# Reading a nanobody's interface with an SMI1/KNR4 family protein

Target, an SMI1/KNR4 family protein from Pseudomonadota: MELGARLPHDYRESMKTDNGGEATIEEDDWELYPIKDNSDRKRLARTCNHIIAETKACFGFGNFPHHALAIASNGLGDQMVFLKESEQFKPEVYVWLHETGEIKLLASSFAKLEKL

Starting nanobody: EVQLVESGGGLVQPGGSLRLSCAASGRISSNFIMAWYRQAPGKGRELVAGIDNGGGTVYADSVKGRFTISRDNAKNTLYLQMNSLRPEDTAVYYCVAIEYDYIEELEVKIPLDSYWGQGTLVTVSS

Here is the predicted structure of the unmutated complex.
Amino acid sequence: MELGARLPHDYRESMKTDNGGEATIEEDDWELYPIKDNSDRKRLARTCNHIIAETKACFGFGNFPHHALAIASNGLGDQMVFLKESEQFKPEVYVWLHETGEIKLLASSFAKLEKL
Amino acid sequence: EVQLVESGGGLVQPGGSLRLSCAASGRISSNFIMAWYRQAPGKGRELVAGIDNGGGTVYADSVKGRFTISRDNAKNTLYLQMNSLRPEDTAVYYCVAIEYDYIEELEVKIPLDSYWGQGTLVTVSS
């Protein structure tokens, strides 16, 4: 049994290297939510886990999927998400469309995005 | 900063017992999973046992019924009681503290960074 539901490896490594920022796919821009950074005590005190806070806020919209973790926003209300299946996050990246509640596959993995 | 120091390793005969201890110092909060990992010669690190803040435990199949993980909150110390030891238990044992965030709505613990001790050697040999 694994300890907890690990974030996809390519995503976790990218955020450890350059936390937050912007990513693009098919010429659409996404603002990545930061993750907690304990690389030193000052950075730990200043960083927050935006993916946790933003995901919790998304559950306030009644149609947000109960198995989704929000990792980015396009500024229009849509969310880039990972989906949990069998107690682990799938490597695929999806978009949750806020106006319709529809979930669409966006990429086969986070590594397919161009991070700026 | 979390600092972890293991002790209790040594040479033991098959069928014997050892108790490993891990003294933790620094900020150990309610959002840490404590665990023992081991690395046998020429092999990768593997999970042996874990314990969360609520006392929930997990064990590798190879050690179930023989090993017991426990924690003394007053002493900030993690333990691994190892009984019925076998030669294949020979390894360096590491104490690990794994920080996580919990998302209640997803019922998920998301591991973040981890802190590792220096390891203590356990040798099971005749």

The site combines the target's N-terminal loop, Met1 to Leu7, with a helix bearing Ile52 and Phe59, nearby Ala68, Leu69 and Phe89, and basic residues such as Lys16 and Lys36. The nanobody engages it mainly through CDR3. Numbering is sequential along each chain and follows no antibody scheme.

All structures and binding outcomes here come from a prediction model, not from measurement. Each trial modifies the baseline, meaning the best design so far.

## Trial 1

The binder changes are Asn31→Tyr/Leu106→Ile/Asp113→Gln. Asn31 in CDR1 has no steady contact. In CDR3, Leu106 rests against target Phe59 and His67 to Leu69, while Asp113 forms a salt bridge with target Lys16.

The variant is predicted to bind far worse and is dropped. No reliable pose emerges. Altered branching at 106 or lost charge at 113 could be responsible, but neither is isolated.

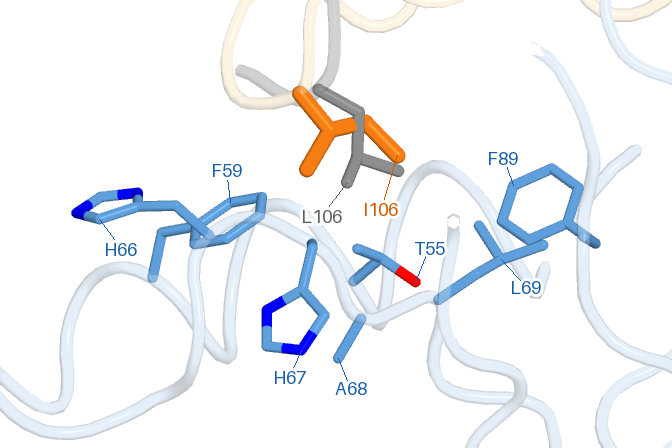
Leu106→Ile near target Phe59, His67 and Leu69, with the old side chain gray, the new one orange and target residues blue. Here and below, any dashes link polar atoms that lie close in one sampled model; a bond that most other predictions lack is treated as absent in the text.

## Trial 2

Leu106→Gln/Ile110→Val alters two hydrophobic CDR3 residues. Leu106 lies against target Phe59, and Ile110 against target Leu7, Leu69 and Phe89.

The calculation strongly disfavors the pair, so the baseline stays. The binder cannot be placed confidently. Reducing hydrophobic surface at both positions may cost too much in this sequence.

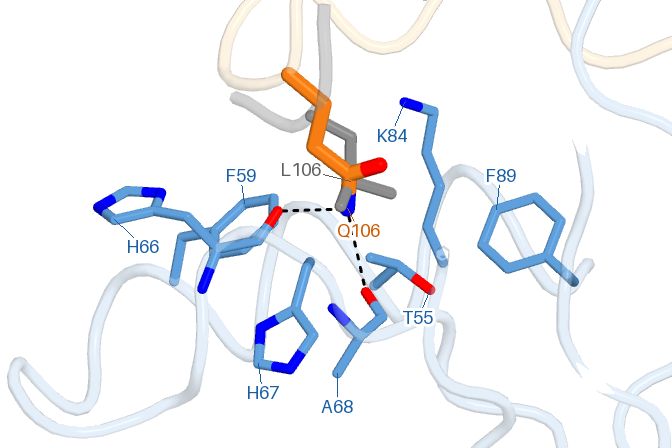
Leu106→Gln beside target Phe59, His66 and Ala68.

## Trial 3

Leu106→Gln/Lys109→Tyr/Pro111→Ile also lies within CDR3. Leu106 meets target Phe59, Lys109 shares a backbone hydrogen bond with target Ala5, and Pro111 touches target Gly4 and Arg6.

This design comes out ahead in the prediction and becomes the baseline. Gln106 still meets target Phe59 and hydrogen-bonds to the backbone of His66 and Ala68. Tyr109 preserves the bond to target Ala5, and Ile111 adds its own. Proline has no backbone NH to donate, so replacing it plausibly extends strand-like pairing, although the three changes share the credit.

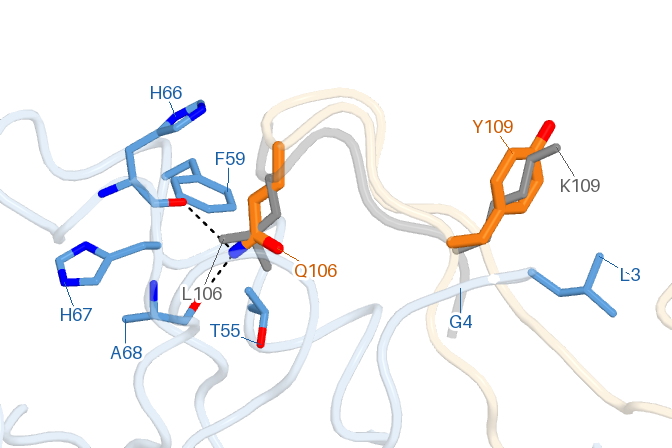
Leu106→Gln/Lys109→Tyr with target Leu3, Gly4, Phe59, His66 and Ala68.

## Trial 4

Asn53→Thr/Val58→Thr/Val108→Leu spans CDR2 and CDR3. Asn53 has no regular partner, Val58 touches target Met1, and Val108 touches target Lys84.

Predicted binding is about the same, and nothing is kept. Thr58 still meets target Met1, while Leu108 also reaches target Ala5 and Phe89. The added contact brings no evident gain.

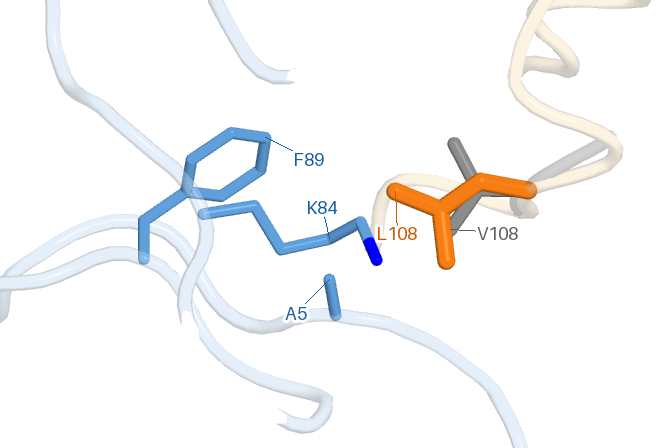
Val108→Leu among target Ala5, Lys84 and Phe89.

## Trial 5

Asp101→Glu/Ile111→Phe enlarges two CDR3 side chains. Asp101 pairs with target Lys36 and leans on Ile52, while Ile111 lies along target Gly4 to Arg6.

The result is a far poorer predicted binder and is discarded. Glu101 keeps target Ile52 but loses the salt bridge, and neighboring binder residues Glu99 and Tyr102 lose hydrogen bonds. Phe111 retains its backbone bond. Disturbed geometry around 101 is a likely cost, though the ring at 111 may contribute.

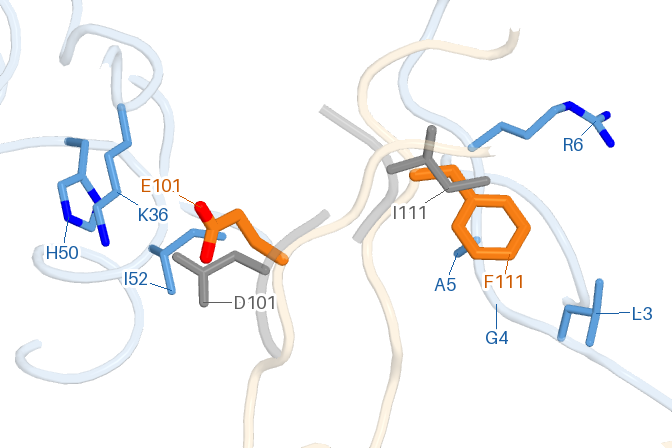
Asp101→Glu/Ile111→Phe with target Leu3 to Arg6, Lys36 and Ile52.

## Trial 6

Arg27→Tyr/Asp101→Leu removes two charges. Arg27 in CDR1 hydrogen-bonds to the backbone of target Ser39, and Asp101 pairs with target Lys36.

The combination is expected to hurt and is not kept. Tyr27 only grazes target Asn38. Leu101 touches target Ile52 but cannot form a salt bridge, and binder Glu99 and Tyr102 again lose hydrogen bonds. Packing apparently cannot replace these polar interactions.

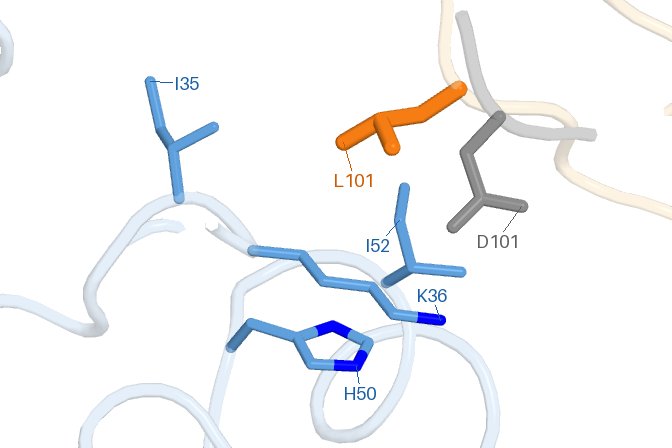
Asp101→Leu near target Lys36 and Ile52.

## Trial 7

In Ala35→Trp/Gln106→His, the CDR1 alanine starts out just brushing target Leu3, and the glutamine bonds to the backbone of target His66 and Ala68.

The variant falls far behind in the prediction and is dropped. Without a trustworthy pose, the cause is uncertain: tryptophan may crowd the binder's own structure, or histidine may fail to reproduce glutamine's bonds.

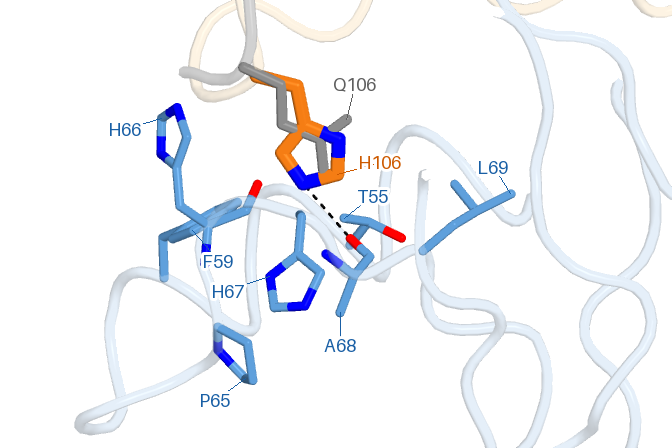
Gln106→His beside target Phe59, His66 and Ala68.

## Trial 8

Val108→Thr/Asp113→Gln alters a CDR3 valine touching target Lys84 and an aspartate that now forms salt bridges with target Arg12 and Lys16.

Predicted binding is far worse, so the baseline holds. No dependable pose results. Asp113→Gln also appears in trial 1, which suggests the charge matters, but both trials include other changes.

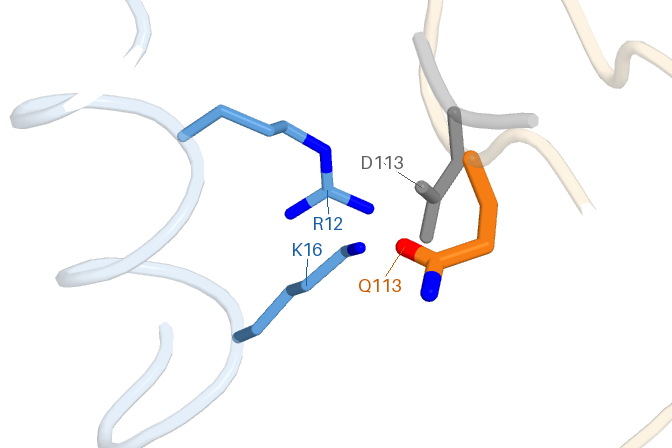
Asp113→Gln near target Arg12 and Lys16, with the variant overlaid on the baseline's pose.

## Trial 9

Ile110→Val/Ile111→Thr shrinks adjacent CDR3 residues. Ile110 contacts target Leu7, Ile52 and Phe89, and Ile111 covers target Gly4 to Arg6.

This pair is strongly disfavored by the calculation and set aside. Val110 keeps the same partners. Thr111 hydrogen-bonds to the backbone of target Gly4 and Ala5 but gives up the packing, and framework Leu47 loses target Leu3. Lost nonpolar contact at 111 seems the likelier cause.

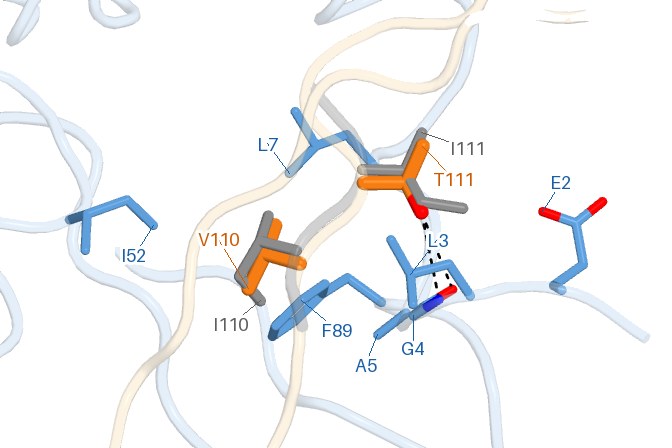
Ile110→Val/Ile111→Thr with target Gly4, Ala5, Leu7, Ile52 and Phe89.

## Trial 10

Gln106→Phe/Ile111→Phe/Leu112→Val changes three CDR3 contacts. Gln106 bonds to target His66 and Ala68, Ile111 follows the target's N-terminal loop, and Leu112 touches target Ile35.

The design is predicted to bind far worse and is dropped. Its placement is too uncertain to read contacts. Phenylalanine cannot supply glutamine's side-chain hydrogen bonds, and two new rings may crowd the interface.

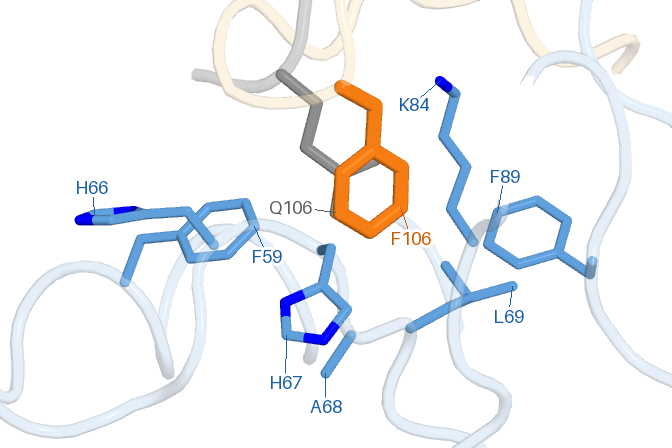
Gln106→Phe near target Phe59, His66, Ala68 and Phe89.

## Trial 11

Ile98→Leu/Ser114→Asp modifies both ends of CDR3. Ile98 touches target Leu3, and Ser114 has no lasting contact.

The calculation favors the pair, and both enter the baseline. Leu98 stays on target Leu3. Asp114 forms a salt bridge with target Arg6, which also gains a hydrogen bond from binder Tyr37. Better engagement of that arginine may explain the gain, though leucine's shape could also help.

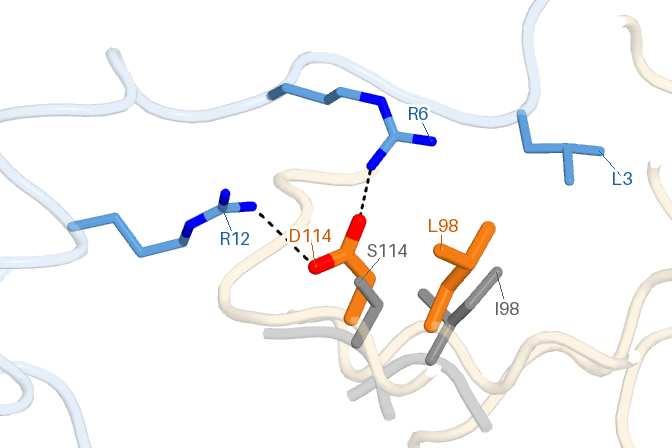
Ile98→Leu/Ser114→Asp with target Leu3, Arg6 and Arg12.

## Trial 12

Tyr100→Arg/Ile110→Val replaces a CDR3 tyrosine lacking steady contacts and the isoleucine among target Leu7, Ile52 and Phe89.

This is a better predicted binder and becomes the baseline. Arg100 hydrogen-bonds to the backbone of target Leu3, while Val110 keeps its predecessor's partners. The new bond is a plausible source of the gain. Valine also appears in trials 2 and 9, so those predicted losses probably depend on the accompanying changes.

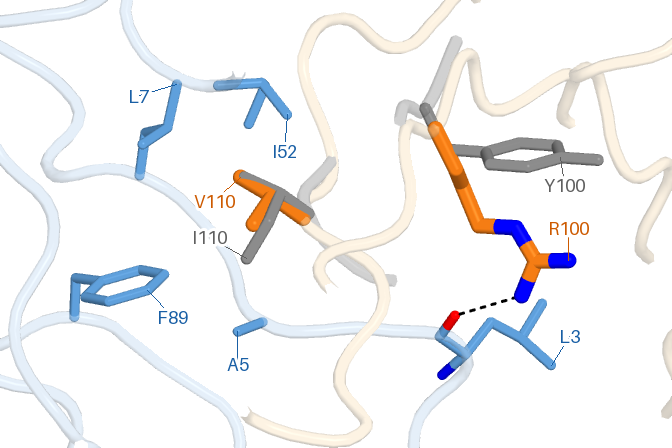
Tyr100→Arg/Ile110→Val with target Leu3, Leu7, Ile52 and Phe89.

## Trial 13

Ile103→Met/Asp114→Tyr involves a CDR3 isoleucine resting on target Ile52 and an aspartate that no longer holds a steady contact in this baseline.

The prediction is essentially level, and neither change is kept. Met103 extends to target Thr55 and Leu69, while Tyr114 skims target Arg6. Gains may be offset by losses, including binder Tyr102's hydrogen bond to target Lys56.

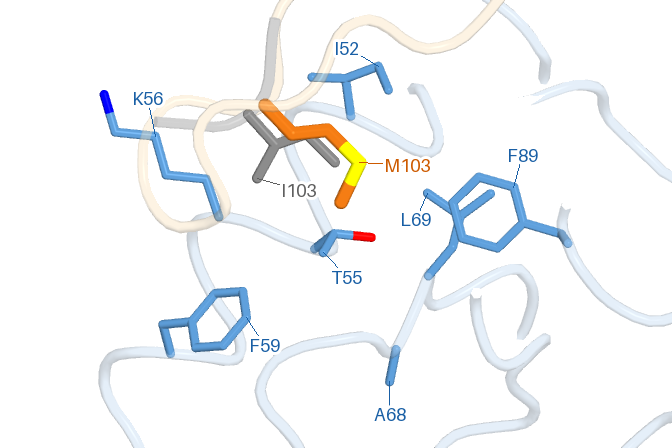
Ile103→Met near target Ile52, Thr55 and Leu69.

## Trial 14

The CDR3 changes are Glu99→Leu/Asp101→Leu/Leu112→Tyr. Glu99 now scarcely reaches target Asn38, Asp101 pairs with target Lys36, and Leu112 contacts target Ile35 and Ile52.

The variant comes out behind in the prediction and is discarded. Leu101 loses the salt bridge, and Tyr112 trades target Ile52 for Lys36. As in trials 5 and 6, losing Asp101 is a reasonable suspect, even though binder Asp114 gains a bridge to target Lys16.

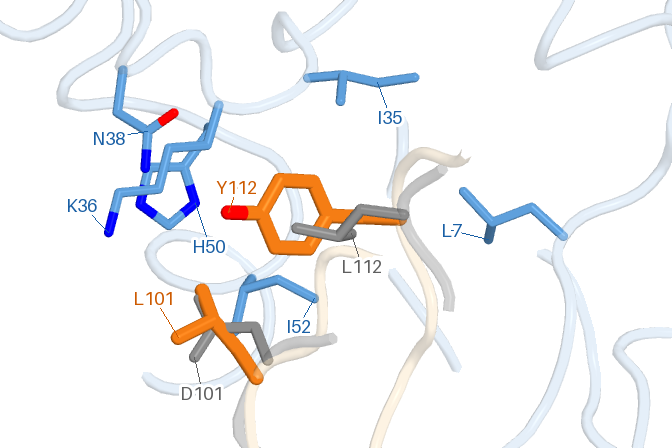
Asp101→Leu/Leu112→Tyr with target Ile35, Lys36 and Ile52.

## Trial 15

Phe32→Leu/Ile33→Ala/Val58→Thr covers CDR1 and CDR2. Phe32 has no stable partner, Ile33 touches target Leu3, and Val58 touches target Met1.

Predicted binding hardly moves, so the baseline stays. Ala33 loses its contact and Thr58 keeps target Met1, suggesting that packing from position 33 is dispensable here.

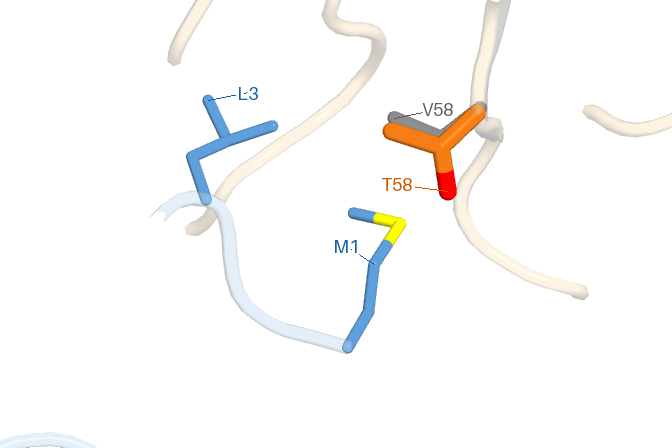
Val58→Thr beside target Met1 and Leu3.

## Trial 16

Ile33→Ala/Val58→Glu/Val108→Leu alters one residue in each CDR, touching target Leu3, Met1 and Lys84, respectively.

The calculation finds little difference, and nothing carries forward. Ala33 again loses contact, Glu58 still meets target Met1, and Leu108 adds target Ala5 and Phe89. These positions appear fairly tolerant, though opposing effects could cancel.

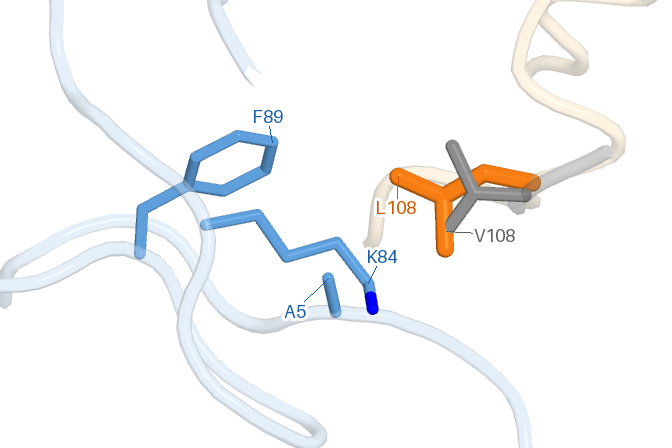
Val108→Leu with target Ala5, Lys84 and Phe89.

## Trial 17

Val110→Ile/Ile111→Pro restores two starting residues. Val110 sits among target Leu7, Ile52 and Phe89, and Ile111 covers target Gly4 to Arg6, pairing with Ala5's backbone.

The reversal is expected to hurt greatly and is dropped. Ile110 keeps the same partners, but Pro111 loses the backbone bond and target Arg6. Binder Leu47 and Leu98 also lose target Leu3. This supports the inference that position 111 helps hold the target's N-terminal loop in place.

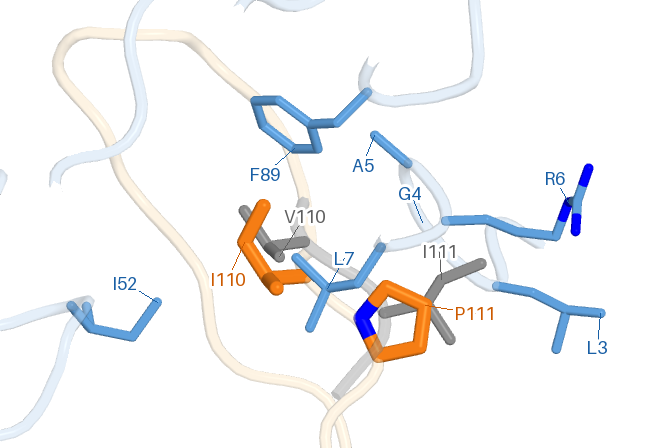
Val110→Ile/Ile111→Pro with target Leu3 to Leu7, Ile52 and Phe89.

## The best design and what the target wants

The best design comes from trial 12: EVQLVESGGGLVQPGGSLRLSCAASGRISSNFIMAWYRQAPGKGRELVAGIDNGGGTVYADSVKGRFTISRDNAKNTLYLQMNSLRPEDTAVYYCVALERDYIEEQEVYVILDDYWGQGTLVTVSS

It carries Ile98→Leu/Tyr100→Arg/Leu106→Gln/Lys109→Tyr/Ile110→Val/Pro111→Ile/Ser114→Asp. It is predicted to bind far better than the start, with moderate confidence in the modelled interface.

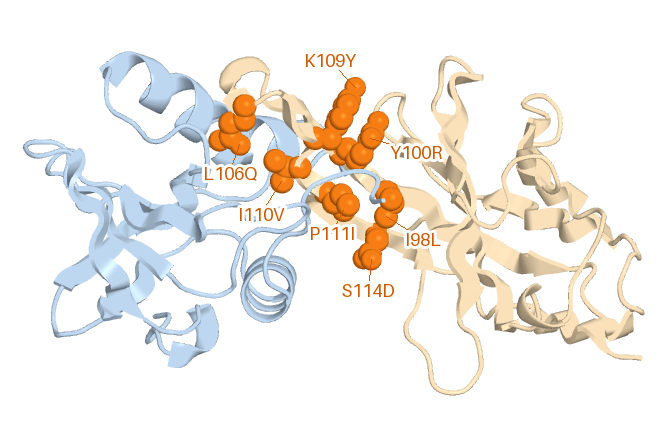
The final complex, with the target pale blue, the binder pale orange and side chains that differ from the start as orange spheres.

The predictions favor a CDR3 that pairs with target Ala5 through the backbone of positions 109 and 111. Isoleucine at 111 combines that pairing with nonpolar packing, while valine or isoleucine at 110 meets target Leu7, Ile52 and Phe89. Leu98 and Arg100 engage target Leu3.

Around this core, the predictions favor well-placed polar groups: Gln106 for the backbone of target His66 and Ala68, the short acid Asp101 for target Lys36, and Asp113 for target Arg12 and Lys16. Binder positions 33 and 58 look permissive, and extra packing from 103 or 108 brings no clear predicted benefit.

They disfavor designs that replace Asp101 or Asp113, put a ring at 106, or exchange Ile111 for proline, threonine or phenylalanine. Because every trial combines changes, each single-position preference remains an inference.